A helical minibinder against the regulatory protein RecX

A phenylalanine set in a loop between two acidic residues is the most distinctive feature of this site on RecX, a regulatory protein from an unclassified Candidatus Omnitrophota bacterium. The helices around it supply further aromatic rings, leucines and basic side chains.

The target sequence, which may be one domain of the protein, is: MILKKQHVKSQLSKDRPQSHSAEKARAYAFLLLKFRLRSEAELIVRLKQKGFSDNLAQDTVDFLKDKEFIDDRLFARSWVASRLKRPFGIRRIKQELLGKGLDKQIIEDSLEQAKKGYSETQTVSQLARQRFARLAGIDPQKAKARVYGYLLRRGFSPDIVSETIKQL

The starting design, a minibinder of 79 residues, is: MEEYIELLQRVQSEANEKLEQLKSGSTSPKEIIEEVEKKIEEYRRLFKESEGDPDKREIVRRIIAILEYVLEEAKKYAQ

The predicted pose of the binder on its target:
């Protein structure tokens, strides 16, 4: 046997894994973006769960960032605005954004911006009065306890909730 | 501001549909090129009109970037 080892490109076949998989990863990412904005971290997780490699998931997200299809700052602003209208408290919204893998500075910036024209005290007061009024047929102290628990579960500040309950 | 985020989301959804149409061959690349070029010109005018509103300007810039990608892809299919 006299055949020399042929020079092999370090790159694998482009027809099989990289080009085809890249196209499928991008298609799946676009499907995820169809109904709402998503964070970079959420897309990475979803791409990996779908079976794409770590490198391909990162490449896909980098592509989407470069082409302006995703932006964590815009995602955060949209998320905060939407959740405040449900309404949820700042504590819960902050934890949700942390769970979406957002940078802490982006989270703080988005919450600071949203607080312009927003008062958690006013929101809690209005919501507490509405819920308390629906409970007029039961013992007032039991009604206050139910409203307290409801407001805490929605992520409102315990200090604000406690003070609001005192004013009912 | 929320109206512009909703507009961006619609553009992203429509862009995805056009990319799928290109891949499946269900719509002529030439039709997509013409439609997208018209939309790009409309959003470029809106971009010029948004000089005093940085948030709107940033969102419109992103819309244009998305549409330019769709246009680039459609031109590849038309070759």
């Amino acid at each position: 046997m006299i055949l020399k080892k042929q020079h092999v490109k370090s790159q694998l076949s482009k027809d099989r894994p990289q080009s085809h998989s890249a196209e499928k990863a991008r298609a799946y990412a676009f499907l995820l973006l169809k109904f709402r904005l998503r964070s970079e971290a959420e897309l990475i997780v979803r791409l990996k769960q779908k079976g794409f490699s770590d490198n391909l998931a990162q490449d896909t997200v980098d592509f989407l960032k470069d082409k302006e299809f995703i932006d964590d700052r815009l995602f955060a602003r949209s998320w905060v605005a939407s959740r405040l209208k449900r309404p949820f408290g700042i504590r819960r919204i902050k934890q949700e954004l942390l769970g979406k893998g957002l940078d802490k500075q982006i989270i703080e910036d988005s919450l600071e911006q949203a607080k312009k024209g927003y008062s958690e005290t006013q929101t809690v007061s209005q919501l507490a009065r509405q819920r308390f009024a629906r409970l007029a047929g039961i013992d007032p102290q039991k009604a206050k306890a139910r409203v307290y628990g409801y407001l805490l579960r929605r992520g409102f500040s315990p200090d604000i909730v406690s003070e609001t309950i005192k004013q009912l | 501001m929320e109206e512009y985020i909703e507009l961006l989301q619609r553009v992203q959804s429509e862009a995805n549909e056009k990319l799928e149409q290109l891949k499946s061959g269900s719509t002529s690349p030439k039709e997509i090129i013409e439609e997208v070029e018209k939309k790009i010109e409309e959003y470029r005018r809106l971009f010029k009109e948004s000089e005093g509103d940085p948030d709107k300007r940033e969102i419109v810039r992103r819309i244009i970037a998305i549409l330019e990608y769709v246009l680039e892809e459609a031109k590849k299919y038309a070759q």

That phenylalanine is the target's Phe69, flanked by Glu68 and, just beyond Ile70, Asp71. The binder meets the site with its first and third helices. All structures and outcomes here are computed, so each verdict reflects a predicted interface and no laboratory measurement. Every mutant is made from, and compared with, the baseline, meaning the best design so far.

The F47Y mutant ranks about the same as the starting design. Position 47 lies in the binder's second helix, and neither phenylalanine nor tyrosine makes a lasting contact with RecX there. The added hydroxyl has no partner on the target, and the baseline keeps Phe47.

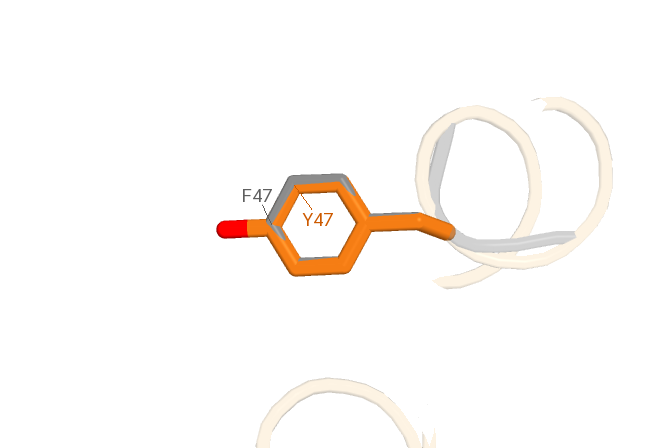
F47Y, with the old binder laid onto the new pose and no target residue near enough to draw; in the close-ups, old side chains are gray, new ones orange and target residues blue. Throughout, dashed lines are the polar contacts of just the one model drawn; the description keeps to bonds found in a majority of the models.

K23G also leaves the ranking essentially unchanged. The binder's Lys23, in the first helix, only grazes the target's Glu23 and Ala27, and glycine gives up even that. So marginal a contact appears to contribute little, and the mutation is not retained.

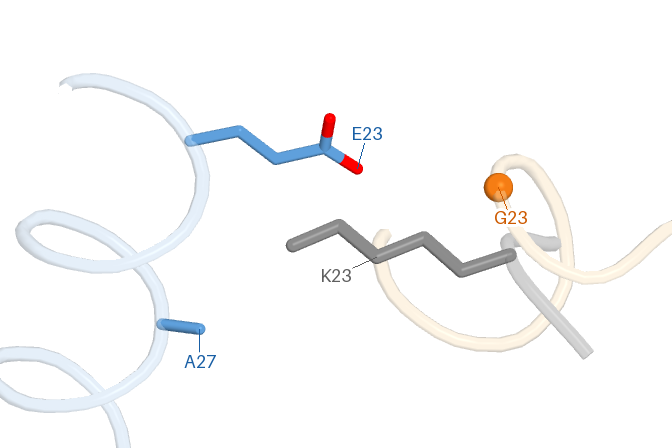
K23G, shown with the target's Glu23 and Ala27.

Y69W ranks better and becomes the baseline. The binder's Tyr69, in the third helix, rests against the target's Phe63, Lys67 and Phe69, and tryptophan keeps the same partners. Its larger indole ring plausibly covers more of the surface formed by the phenyl rings and the lysine's hydrocarbon chain. The first helix gains contacts too: the binder's Ile5 now reaches the target's Leu37, and its Gln12 lies against the target's Phe69.

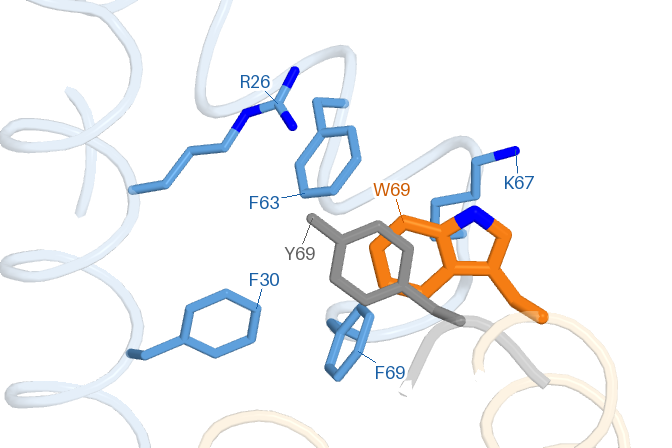
Y69W among the target's Arg26, Phe30, Phe63, Lys67 and Phe69.

With I66E the design ranks worse. The binder's Ile66, about a turn from the tryptophan, nestles against the target's Glu68 and Phe69. The glutamate instead lies along the target's Lys34 and forms a salt bridge with it, and the binder adopts a different pose. A carboxylate is probably ill suited to a place between an aromatic ring and another acid, and the new ion pair does not make up the loss. Ile66 stays.

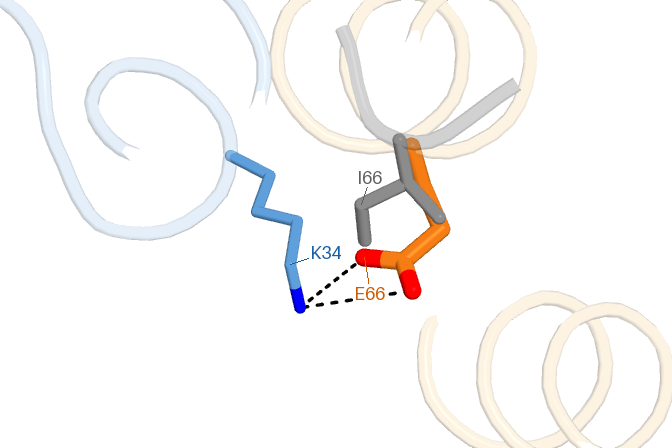
I66E and the target's Lys34, with the old binder laid onto the new pose.

R61Q ranks worse than the baseline. Arg61, in the binder's third helix, forms a salt bridge with the target's Glu68, whereas the shorter, neutral glutamine holds no steady contact. The binder's Ala65 also loses touch with Glu68. A salt bridge appears between the binder's Glu58 and the target's Arg77, but it seems not to compensate for the looser hold on the loop, and the mutation is dropped.

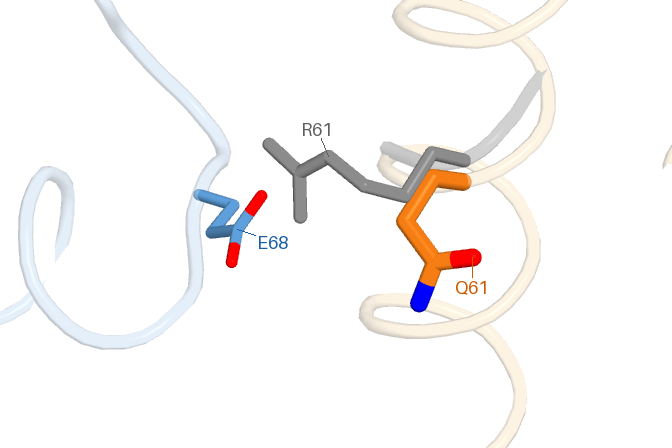
R61Q beside the target's Glu68.

W69V ranks far worse, and the binder can no longer be placed on RecX with confidence. Valine is hydrophobic but short, and presumably cannot span the target's Phe63, Lys67 and Phe69 as tryptophan and tyrosine do. Taken together, the residues tried at binder position 69 suggest a need for broad aromatic surface. Trp69 is kept.

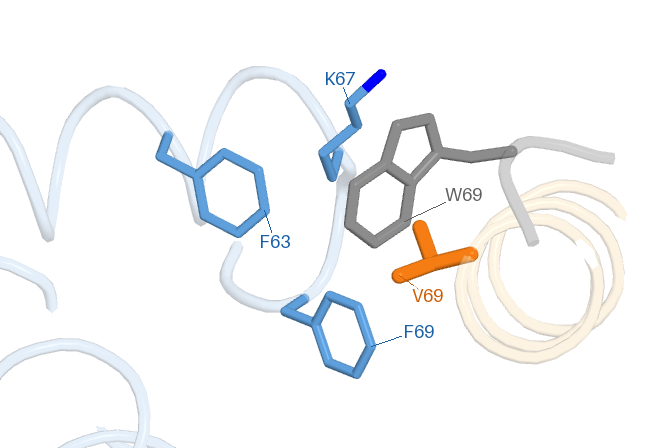
W69V with the target's Phe63, Lys67 and Phe69.

The I5L mutant ranks worse. Near the start of the first helix, the binder's Ile5 fits against the target's Leu37, Leu74 and Ser78. Leucine preserves the contacts with Leu74 and Ser78 but loses Leu37. The side chains are isomers of similar hydrophobicity, so the likely cause is shape: isoleucine branches closer to the backbone and fills this space differently. The baseline retains it.

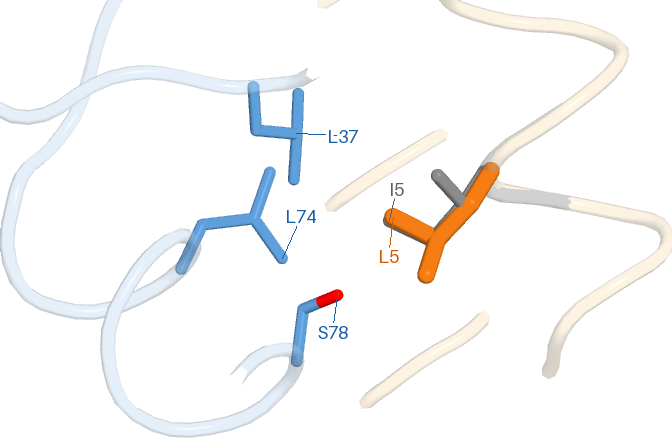
I5L with the target's Leu37, Leu74 and Ser78, the old binder laid onto the new pose.

For R62Y the ranking is far worse, and the prediction settles on no reliable binding mode. In the baseline, Arg62 of the binder's third helix forms salt bridges with the target's Glu68 and Asp71 and lies against the latter. Tyrosine both removes the charge and puts a rigid ring where a flexible chain ran beside the loop. This mutant alone cannot separate those effects, and it is discarded.

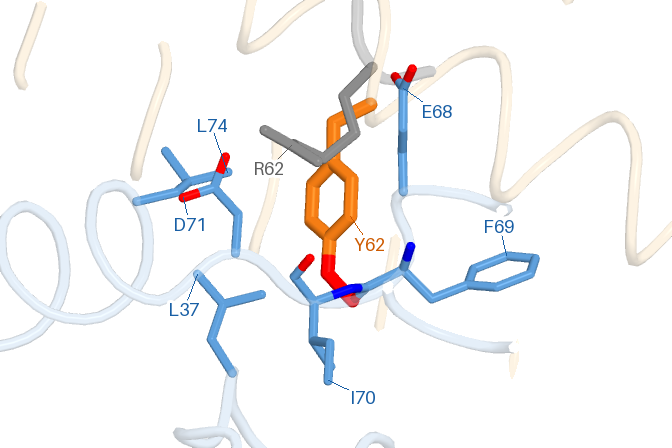
R62Y amid the target's Leu37, Glu68, Phe69, Ile70, Asp71 and Leu74.

N16Y ranks better. The binder's Asn16, in the first helix, touches the target's Phe30, and tyrosine maintains that contact while extending to Ala27. An aromatic ring is a natural partner for a phenyl ring and a methyl group, and it probably buries more of this nonpolar patch than the small polar amide can. The baseline now carries Y69W/N16Y.

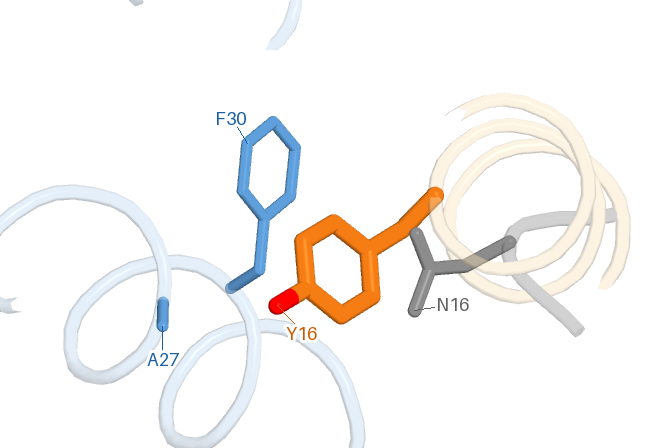
N16Y next to the target's Ala27 and Phe30.

R61K ranks worse than this new baseline. Lysine conserves the positive charge, yet it fails to sustain the salt bridge that the binder's Arg61 makes with the target's Glu68. The neighboring Arg62 of the binder also loses a hydrogen bond to the Glu68 backbone. Since glutamine falls short here too, the position seems to depend on arginine's reach and its flat guanidinium group, which can engage both oxygens of a carboxylate. Arg61 remains.

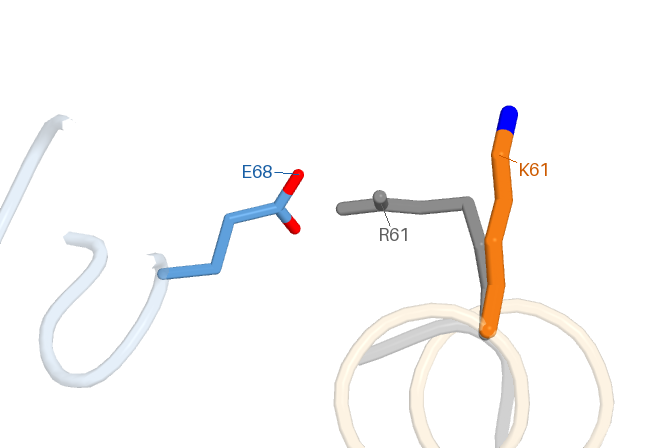
R61K near the target's Glu68.

S13P ranks far worse and is rejected. Serine and proline alike make only glancing contact with the target's Lys34, but position 13 is in the middle of the binder's first helix, where proline cannot donate the usual backbone hydrogen bond. The pose shifts, the binder's Ile5 parts from the target's Ser78, and its Ile59 parts from Leu74. A distorted helix would account for these losses at a distance.

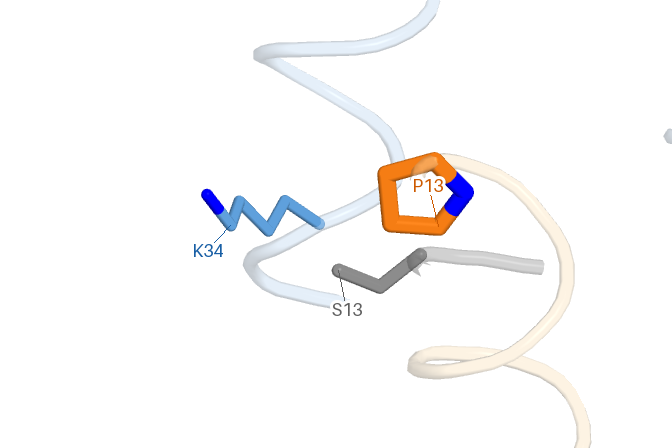
S13P with the target's Lys34.

K76E makes no appreciable difference to the ranking. Lys76, near the end of the binder's third helix, brushes the target's Leu12, Asp15 and Arg16, while glutamate makes no persistent contact. Tolerance of a charge reversal suggests that this edge of the interface bears little load. The baseline is unchanged.

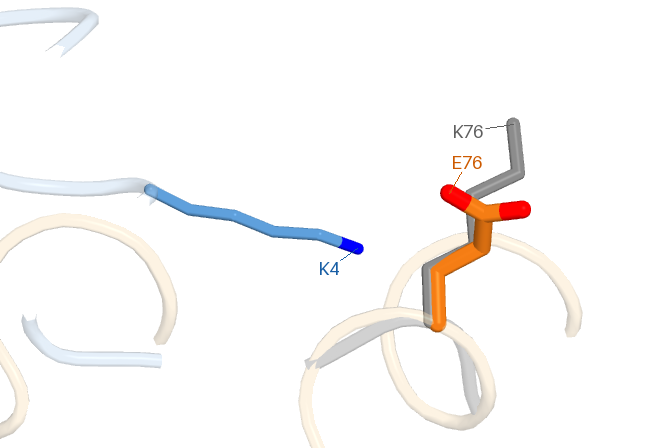
K76E and the target's Lys4, with the old binder laid onto the new pose.

R62I ranks about level with the baseline, and is not adopted. The binder's Arg62 at this stage forms salt bridges with the target's Glu68 and Asp71, donates a hydrogen bond to the Glu68 backbone and leans on Leu74. Isoleucine only skims these residues, and the binder's Ala65 and Ile66 lose contact with Glu68 as well. The contacts do not explain why so much can go at so little cost. The result does suggest that tyrosine's difficulty here lies in its bulk or shape more than in the missing charge.

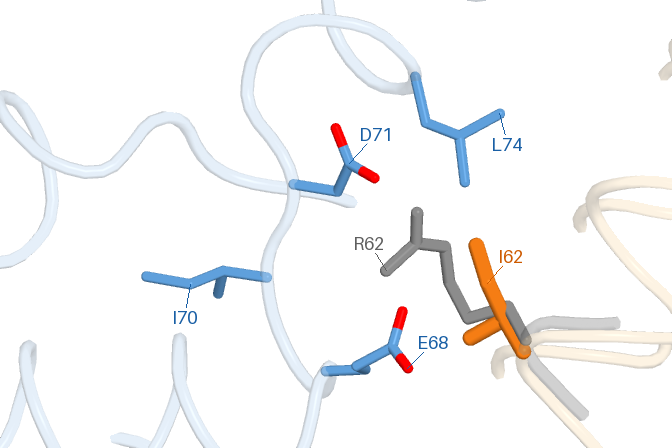
R62I with the target's Glu68, Ile70, Asp71 and Leu74.

E58V ranks far worse. Glu58, in the binder's third helix, sits close to the target's Asp71, a pairing of like charges that looks unfavorable. Valine removes it but makes only faint contact with the target's Leu74, and the binder's Ile66 draws away from Glu68. Valine's low helix propensity may contribute, though these small contact changes hardly account for so large a fall. Glu58 is retained.

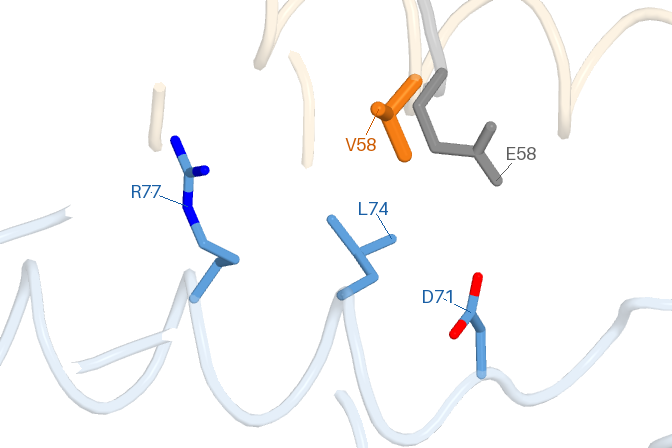
E58V near the target's Asp71, Leu74 and Arg77.

With K76R the ranking stays much as it was. Where the binder's lysine merely brushes the target, arginine forms a salt bridge with the target's Asp15 but also approaches the positive Arg16, against which the binder's Tyr77 now rests. Attraction and repulsion may cancel, although the equally neutral glutamate mutant points more simply to a position of little influence. Lys76 stays in the baseline.

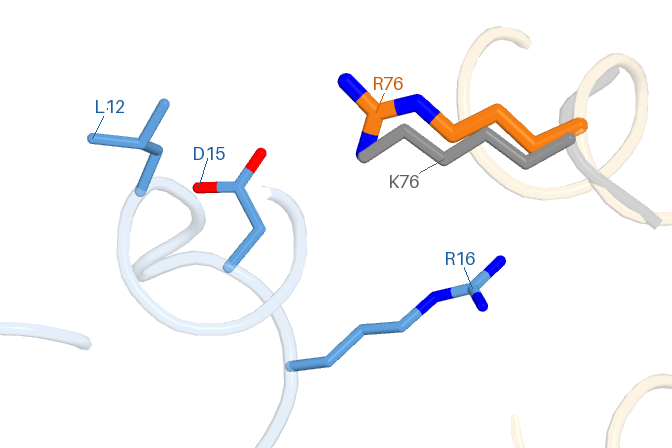
K76R with the target's Leu12, Asp15 and Arg16.

E58W ranks far worse than the baseline. In place of the binder's glutamate near the target's Asp71, tryptophan spreads over the target's Arg73, Leu74 and Arg77, and the binder's Gln9 gains a contact with Leu37. The added contacts do not explain the decline. Both hydrophobic replacements fare badly, one small and one large, so the acid may be useful beside the target's arginines despite the nearby aspartate. The mutation is not kept.

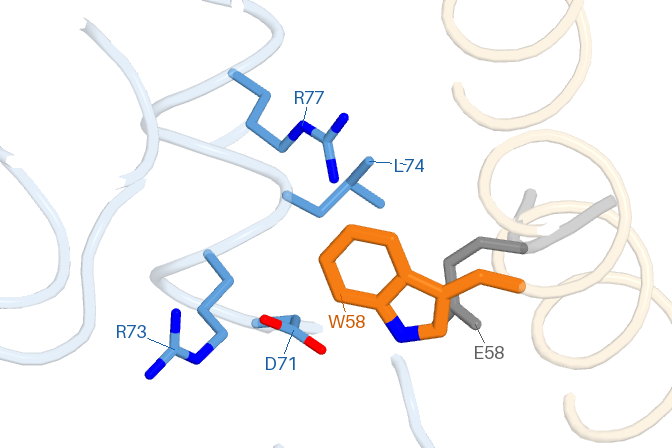
E58W with the target's Asp71, Arg73, Leu74 and Arg77.

The best design overall is Y69W/N16Y, which ranks far better than the start and has a confidently predicted interface. Its sequence is: MEEYIELLQRVQSEAYEKLEQLKSGSTSPKEIIEEVEKKIEEYRRLFKESEGDPDKREIVRRIIAILEWVLEEAKKYAQ

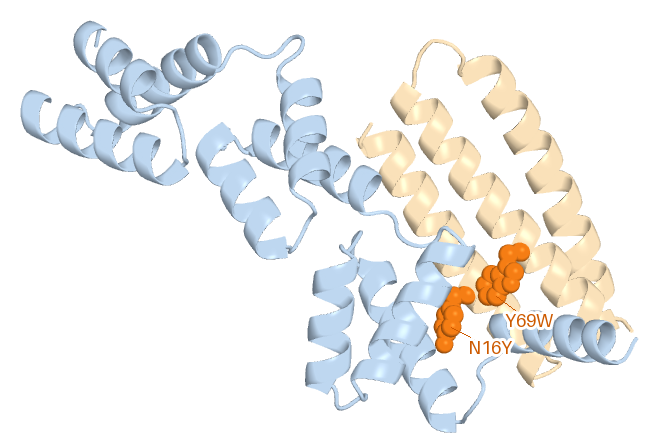
The whole final complex, with the target pale blue, the binder pale orange and the side chains that differ from the start as orange spheres.

The predictions favor a binder that covers the nonpolar patches of RecX with large aromatic side chains: tryptophan at binder position 69 against the target's Phe63, Lys67 and Phe69, and tyrosine at 16 against Ala27 and Phe30. They favor isoleucine at 5, fitted to the target's Leu37, Leu74 and Ser78, and at 66, beside Glu68 and Phe69. Among charged positions, 61 does best with arginine paired to the target's Glu68, and 58 with glutamate, for reasons that remain uncertain. Position 62 accepts arginine or isoleucine, while 23, 47 and 76 are indifferent to the substitutions tried.

The changes to avoid, by the same predictions, are a small residue at binder position 69, leucine at 5, an acid at 66, lysine or glutamine at 61, tyrosine at 62, hydrophobic residues at 58 and proline within the first helix. An extra salt bridge or a relieved charge repulsion is not enough to raise the ranking, and the modelled gains come from extending aromatic surface where the binder already touches the target.